# Side-chain swaps in a minibinder against a Bacteroidaceae ATP-binding protein

The target is an ATP-binding protein from Bacteroidaceae, possibly a single domain of it.

Target sequence: MEEVPFIYGKIAIGKDFCDREKETTYLVQYFTSLINTIIISPRGWGKSSLVNKAAKLAMAQDCKLRICHIDLFNVRSEEHFYSLLAQKVIAATSTKWEEAIESAKSFFSHLVPKISIGTDSTNEVSIDFDWEEIKRNPDEVLDLAEKIARKKGLKIVICVDEFQNIATFTDPDYSQKKLRSHWQLHQSVAYCL

Starting binder: SEEEEMERRLRELEREVIRILREERGVESEEEFEEVREQLKFNASMLFGPGSNFRVFLPPKPQ

Computed backbone of the complex, before any changes:
């Protein structure tokens, strides 16, 4: 019998073994194992720095792992969040701009991505979506990462910074429940909030 | 109901996190406590559900 009474999870608290290197090691293990994580900290405690360091280390030791970073700091609508989610997932799972364009064209049945290519030597690709089309077809966006991961044989961790900003959306409880109903079914994708 | 059970577990988690911050990390700022409560309200409830595997991670205060 395990000592943990909490049925749905464990609190990984660095109070007894705490240095930044050990905390990073735990987070790397969670990322590579596709264990969902919730990082709870006051602002200014270095959450973003910890996540970025762990993501870099995890990808260095697992070539199938892709880590997607999303920041909701200035995001005020569900449609904006979903557009950003699709854009970042495609970018994080593409090694070059041709692959990103192919993914944008191949993983949507109803949504029509707006694709532009930078004019400089980097050939940076910008992929965007009409927010009204997102509103009409949210499921394609919400399951995109799982579909890409299964098709390409990848593991994806989606790190969403400032996730609590969904409180500013029109119907935050609905948005939260909709995200949960999709995310809890994903087996090749984990979330770090 | 599932909603009531989830809320009960969230309250238990909140109490433990706040206790650790106050008693073990020396936090005294109500602003910092409220930042944590807001995160728990929206973030932690996302990962509760039958069969979910997750970890709640409370990093140390930076130096």
């Amino acid at each position: 019998m395990e000592e943990v009474p909490f049925i749905y999870g464990k609190i990984a608290i660095g109070k007894d073994f705490c240095d930044r290197e050990k905390e990073t090691t735990y987070l790397v293990q969670y990322f590579t194992s596709l264990i969902n994580t919730i990082i709870i900290s006051p602002r200014g405690w270095g959450k973003s720095s910890l996540v970025n360091k762990a993501a870099k280390l995890a990808m260095a030791q697992d070539c199938k792992l892709r880590i997607c970073h999303i920041d909701l700091f200035n995001v005020r609508s569900e449609e904006h969040f979903y557009s950003l989610l699709a854009q970042k997932v495609i970018a994080a799972t593409s090694t070059k701009w041709e692959e990103a364009i192919e993914s944008a064209k191949s993983f949507f049945s109803h949504l029509v991505p707006k694709i532009s290519i930078g004019t400089d030597s980097t050939n940076e690709v910008s992929i965007d979506f009409d927010w009204e089309e997102i509103k009409r077809n949210p499921d394609e966006v919400l399951d995109l990462a799982e579909k890409i991961a299964r098709k390409k044989g990848l593991k994806i961790v989606i790190c969403v910074d400032e996730f609590q900003n969904i409180a500013t959306f029109t119907d935050p409880d609905y948005s939260q429940k909709k995200l949960r109903s999709h995310w809890q079914l994903h087996q090749s994708v984990a979330y770090c909030l | 109901s599932e909603e009531e059970e989830m809320e009960r577990r969230l309250r238990e988690l909140e109490r433990e996190v706040i206790r650790i911050l106050r008693e073990e990390r020396g936090v005294e700022s109500e602003e910092e406590f409220e930042e944590v409560r807001e995160q728990l309200k929206f973030n932690a409830s996302m990962l509760f559900g039958p069969g979910s595997n997750f970890r709640v991670f409370l990093p140390p205060k930076p130096q």

All structures and effects on binding described here are computed, not measured.

## Helix 1 and the loop before the strand

Trial 1 swaps Glu12→Ala in the binder's first helix, and predicted binding is essentially unchanged. Neither side chain makes a lasting contact with the target, so there is probably little to gain or lose here. The starting design remains the baseline.

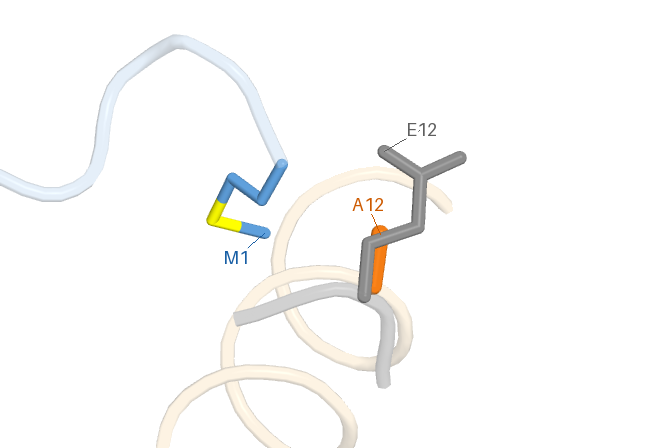
Glu12→Ala near target Met1, with the old side chain in gray, the new one in orange and target residues in blue. These views use one predicted model apiece and draw its polar contacts as dashes; the discussion ignores those that don't recur across predictions.

Trial 2, Arg25→Tyr at the end of the same helix, is predicted to bind better. The arginine only rests against target Trp45. Tyrosine keeps that contact, packs against target Gly14 and hydrogen-bonds to its backbone. Glycine leaves the main chain exposed, which plausibly suits a flat ring with a polar tip. This design becomes the baseline.

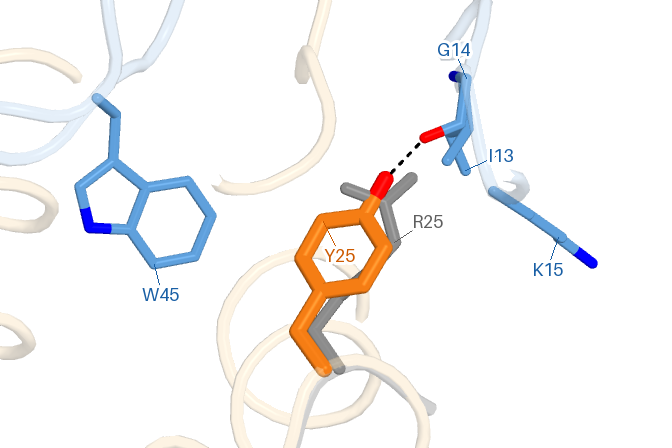
Arg25→Tyr with target Ile13, Gly14, Lys15 and Trp45.

In trial 3, Ser52→Lys in the loop before the binder's strand performs about the same in silico. Serine has no stable partner, whereas lysine reaches target Gln184. Meanwhile, binder Val56 loses its backbone hydrogen bond to target Ala12, so the changes may cancel. The swap is not kept.

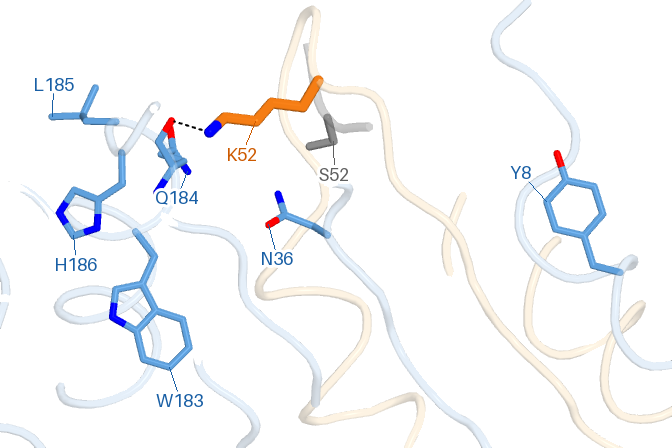
Ser52→Lys with target Asn36, Trp183 and Gln184 among the residues drawn.

Trial 4 makes Glu24→Phe in helix 1 and is expected to give a weaker binder. The glutamate only grazes target Lys15, while the ring lies against target Ile13. That looks like a reasonable hydrophobic match, but backbone hydrogen bonds from binder Val56 to target Ala12 and binder Pro60 to target Arg20 disappear. The new packing may not make up for them, and Glu24 stays.

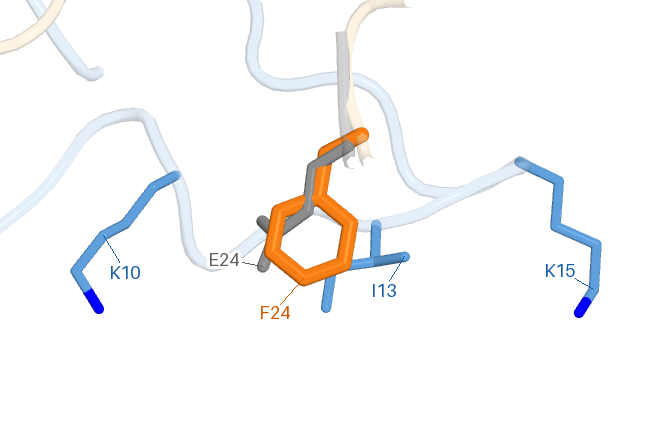
Glu24→Phe with target Lys10, Ile13 and Lys15.

## The strand and the tail

Trial 5 puts Arg55→Trp in the binder's strand, and it underperforms in silico. Arginine lies along target Val4, Phe6, Tyr30 and Ile35, hydrogen-bonds to the Phe6 backbone, and pairs its main chain with target Asn36 and Ile38. Tryptophan touches Tyr30 and Thr37 and keeps only the Ile38 pairing. A rigid ring apparently cannot replace arginine's long reach and polar end, so the baseline stands.

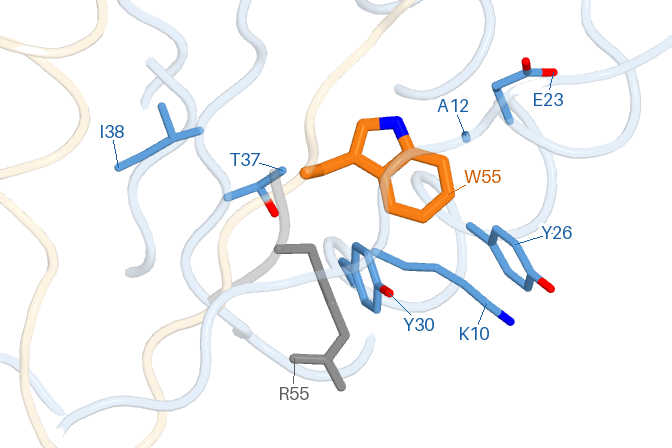
Arg55→Trp with target Tyr26, Tyr30, Thr37 and Ile38 among the residues drawn.

Trial 6, Pro59→Arg just past the strand, is predicted to weaken binding sharply. Proline sits against the hydrophobic target residues Ile39 and Leu50. Arginine gains a salt bridge to target Glu23 and hydrogen bonds to the backbone of target Trp45 and Gly46, but it leaves Ile39 and brings its charge close to target Arg20. Binder Pro60 also loses its bond to Arg20. Charge repulsion and the loss of proline's rigidity probably outweigh the gains, and the swap is dropped.

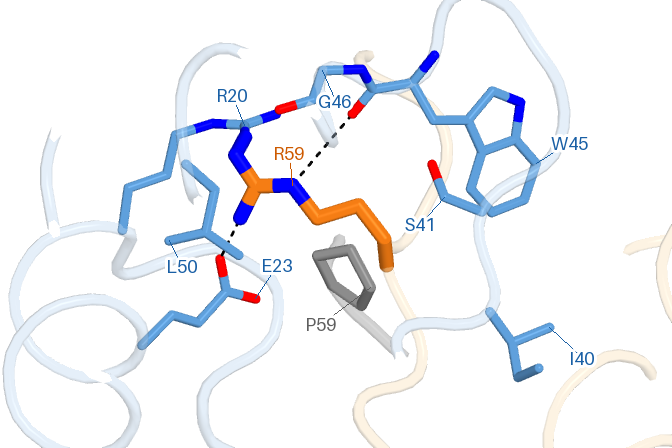
Pro59→Arg with target Arg20, Glu23, Trp45, Gly46 and Leu50.

## Along the target's N-terminal loop and sheet edge

With Ile20→Glu in helix 1, trial 7 is predicted to bind worse. Isoleucine packs against target Ile13, while glutamate finds no consistent partner. The binder shifts, and its Glu35 loses a salt bridge to target Arg43. A charged group is likely a poor substitute in this hydrophobic contact, so Ile20 is retained.

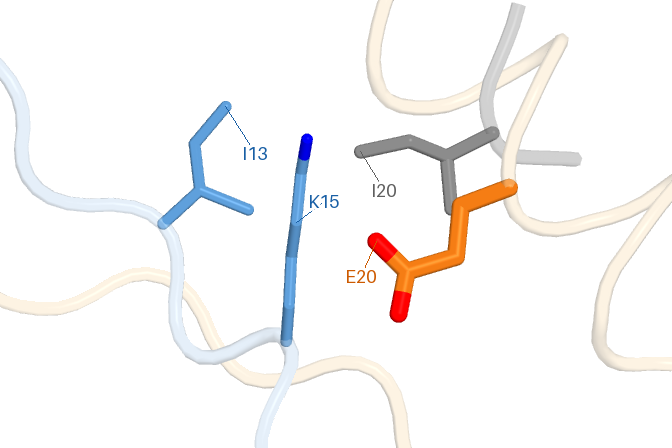
Ile20→Glu with target Ile13 and Lys15.

Trial 8 tries Phe54→Leu just ahead of the strand, and the result is expected to be a weaker binder. Phenylalanine contacts target Tyr8, Asn36 and Ile38. Leucine settles against target Ile11, Ile38 and Ile40 in a shifted pose, with new backbone bonds to target Lys10 and Ala12. However, binder Arg55 and Phe57 each lose part of their backbone pairing with the target, suggesting that the ring helps seat the strand. Phe54 stays.

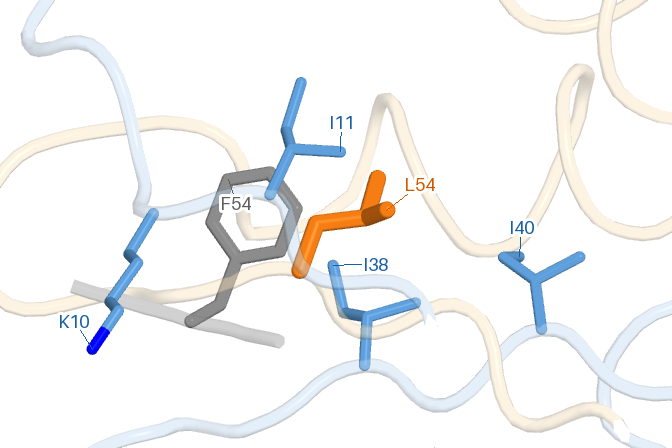
Phe54→Leu with target Lys10, Ile11, Ile38 and Ile40, the old binder overlaid on the new pose.

Trial 9, Phe57→Ala in the strand, underperforms the baseline in silico. The ring packs among target Ala12, Tyr26, Leu27 and Ile39. Alanine preserves the backbone bonds to target Ile38 and Ile40 but gives up all that packing. Strand pairing alone seems insufficient here, and the swap is discarded.

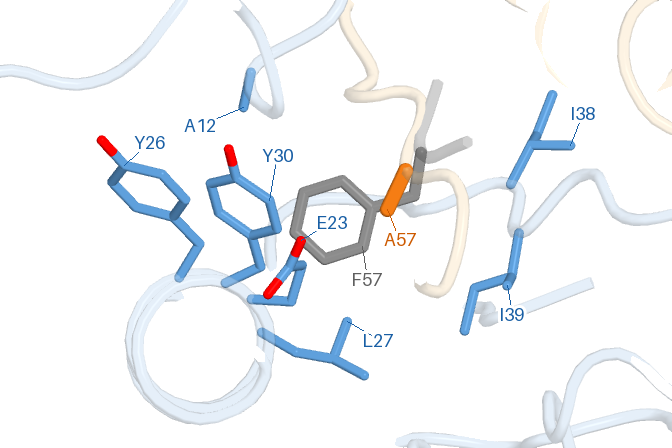
Phe57→Ala with target Ala12, Tyr26, Leu27 and Ile39 among the residues drawn.

In trial 10, Arg55→Leu is predicted to weaken binding. Arginine's contacts with target Val4, Phe6, Tyr30 and Ile35 give way to packing against target Ile39. The residue's backbone now pairs with target Ile38 and Ile40 instead of Asn36 and Ile38, as though the strand has slid along. Like tryptophan, leucine loses the bonds to Phe6 and Asn36, which may explain both results. The baseline keeps Arg55.

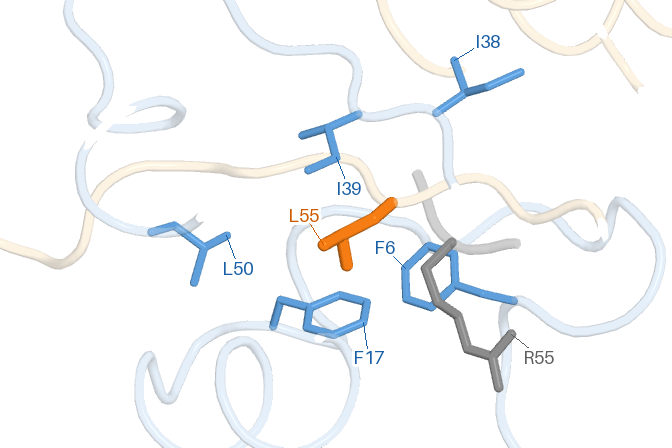
Arg55→Leu with target Phe6, Ile38 and Ile39, the old binder overlaid on the new pose.

Trial 11 swaps Tyr25→Leu and is predicted to bind worse. Leucine still meets target Trp45 and adds target Phe17, but it neither packs against target Gly14 nor bonds to its backbone. The original arginine also lacked those contacts, so tyrosine's advantage on this baseline probably involves more than hydrophobicity. Tyr25 is carried forward.

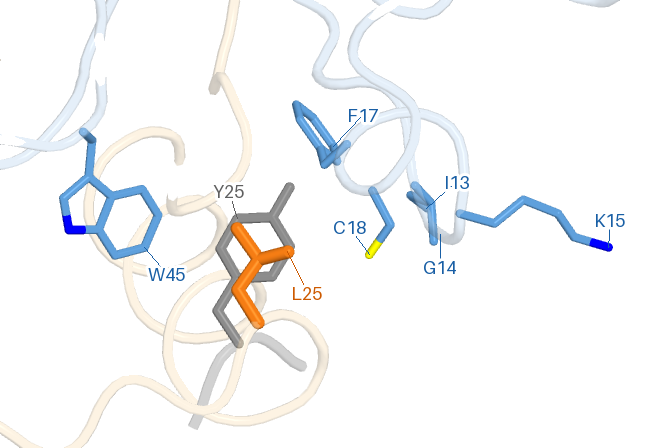
Tyr25→Leu with target Gly14, Phe17 and Trp45 among the residues drawn.

Trial 12, Asn53→Leu in the loop before the strand, is expected to yield a weaker binder. Asparagine only brushes target Ile35 and Asn36, whereas leucine packs against target Ile7 and makes a backbone bond with Asn36. These apparent gains do not explain the outcome. The baseline is unchanged.

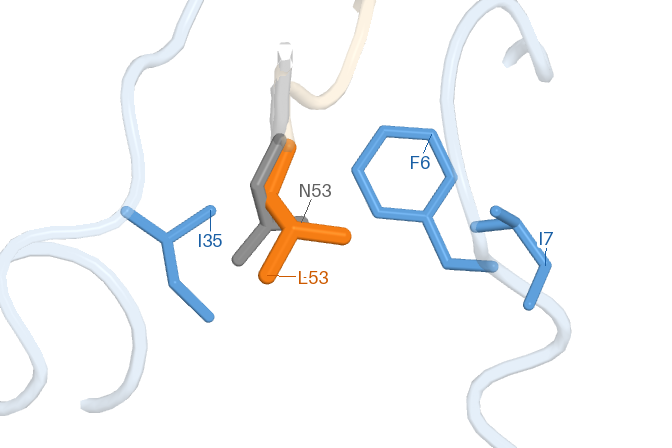
Asn53→Leu with target Phe6, Ile7 and Ile35.

## Helix 2

Trial 13 introduces Glu35→Trp, which underperforms in silico. Glutamate forms a salt bridge with target Arg43 and hydrogen-bonds to its backbone. Tryptophan still lies against Arg43 and bonds to the backbone of target Ser41, but it cannot pair with the charge. Binder Glu32 and Val36 also lose touch with target Pro42, and Glu32 loses its bond to target Trp45. The bulky ring may disturb this whole patch, and Glu35 stays.

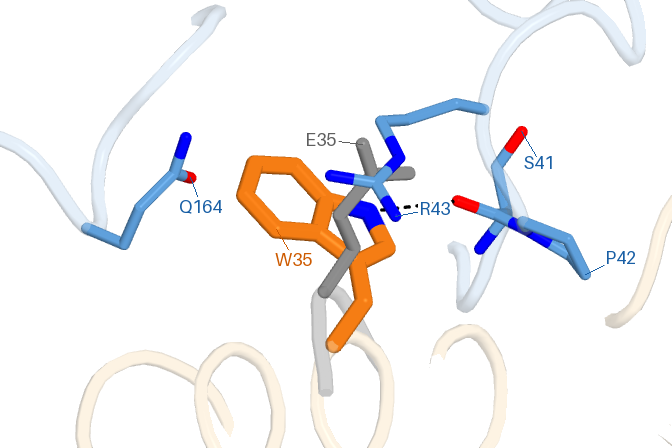
Glu35→Trp with target Ser41, Pro42, Arg43 and Gln164.

Trial 14, Ala44→Tyr, is predicted to bind much better. Alanine scarcely reaches target Ile38, and tyrosine has no persistent target contact at all, so direct contacts do not account for the gain. The pose shifts: binder Glu32, Glu35 and Phe42 gain packing against target Trp45, Pro42 and Phe163, respectively, while other contacts lapse, including binder Tyr25 with Trp45. Tyrosine may act indirectly, by changing how the binder packs or sits. This design is the new baseline.

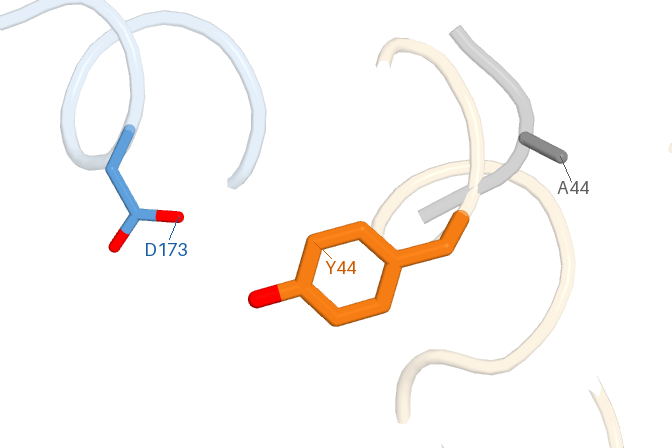
Ala44→Tyr with target Asp173, the old binder overlaid on the new pose.

In trial 15, Leu47→Phe is predicted to weaken binding. Leucine touches only target Ile38, and phenylalanine extends to target Asn36, Tyr191 and Leu193 as well. Yet the binder moves, and Glu32, Glu35 and Phe42 lose the packing they gained with Tyr44. The larger side chain may buy local contacts at the expense of the helix's overall fit, so Leu47 is kept.

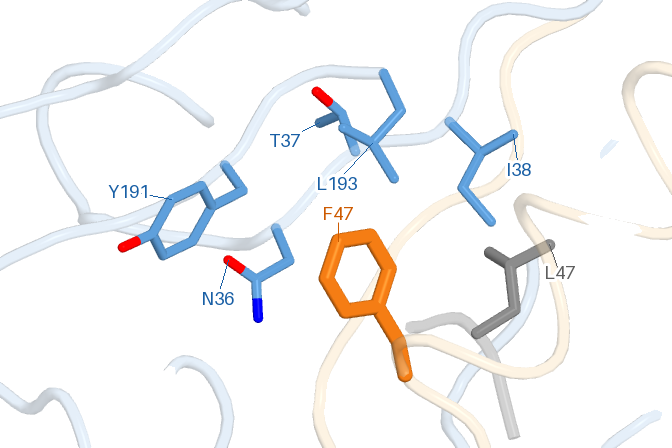
Leu47→Phe with target Asn36, Ile38, Tyr191 and Leu193, the old binder overlaid on the new pose.

## The strand and the loop leading into it

Trial 16 makes Phe57→Leu and is expected to be a far weaker binder. In this baseline, the ring contacts target Tyr8, Glu23, Tyr26, Leu27, Tyr30, Thr37 and Ile39. Leucine keeps the backbone pairing and reaches Glu23, Leu27 and Ile39, but loses Thr37 and the tyrosines. Together with the alanine result, this suggests that the pocket needs a large aromatic side chain. Phe57 remains.

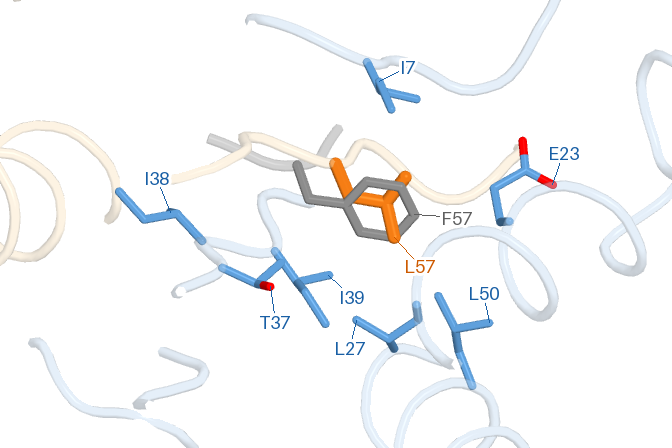
Phe57→Leu with target Glu23, Leu27, Thr37 and Ile39 among the residues drawn.

Trial 17, Pro50→Leu in the loop after helix 2, underperforms by a wide margin in silico. Proline's backbone accepts hydrogen bonds from target Arg180 and Gln184. Leucine trades these for packing against Arg180, Trp183 and Gln184. The pose shifts, and binder Phe42 loses its backbone bond to target Gln176. Proline probably holds the loop in a shape that presents its carbonyl to the target, and the swap is not kept.

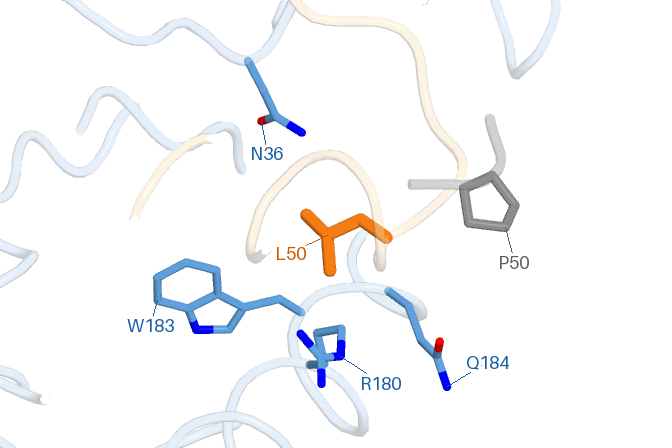
Pro50→Leu with target Arg180, Trp183 and Gln184, the old binder overlaid on the new pose.

## What the target wants from a binder

The best design overall comes from trial 14 and carries Arg25→Tyr and Ala44→Tyr. It is predicted to bind much better than the starting design, and its interface is modelled with confidence.

Final binder: SEEEEMERRLRELEREVIRILREEYGVESEEEFEEVREQLKFNYSMLFGPGSNFRVFLPPKPQ

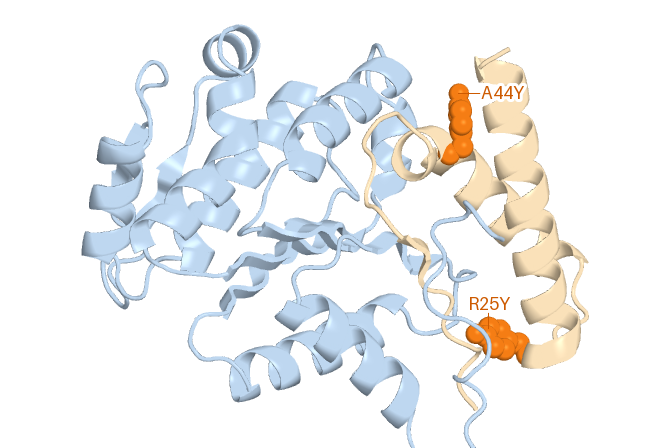
The final complex, with the target in pale blue, the binder in pale orange and the side chains that differ from the start as orange spheres.

The predictions favor a binder strand that extends the target's sheet, with Arg55 and Phe57 pairing along target Asn36, Ile38 and Ile40. Position 57 does best with an aromatic ring in the pocket lined by target Tyr26, Leu27, Tyr30 and Ile39. Position 54 also prefers phenylalanine to leucine, and position 55 prefers arginine to either hydrophobic replacement. On either side of the strand, they favor Pro50 by target Arg180 and Gln184, and Pro59 against target Ile39 and Leu50.

In the helices, the models favor hydrophobic Ile20, moderately sized Leu47, acidic Glu35 beside target Arg43, and tyrosines at 25 and 44. Tyr44 seems to work indirectly, and Tyr25 rests on target Gly9 in the final pose, so its earlier bond to Gly14 is not a fixed feature. Binder Phe42 and Met46 pack around target Phe163, while Leu21, Val27 and the tail surround target Trp45, though these residues were not varied. Binder positions 12 and 52 tolerate the swaps tried.

The predictions argue against shrinking the aromatics at 54 and 57, replacing Pro50, or putting a positive charge at 59 near target Arg20. They also disfavor the larger hydrophobic side chains tried at 24, 35, 47 and 53, even where these make new contacts.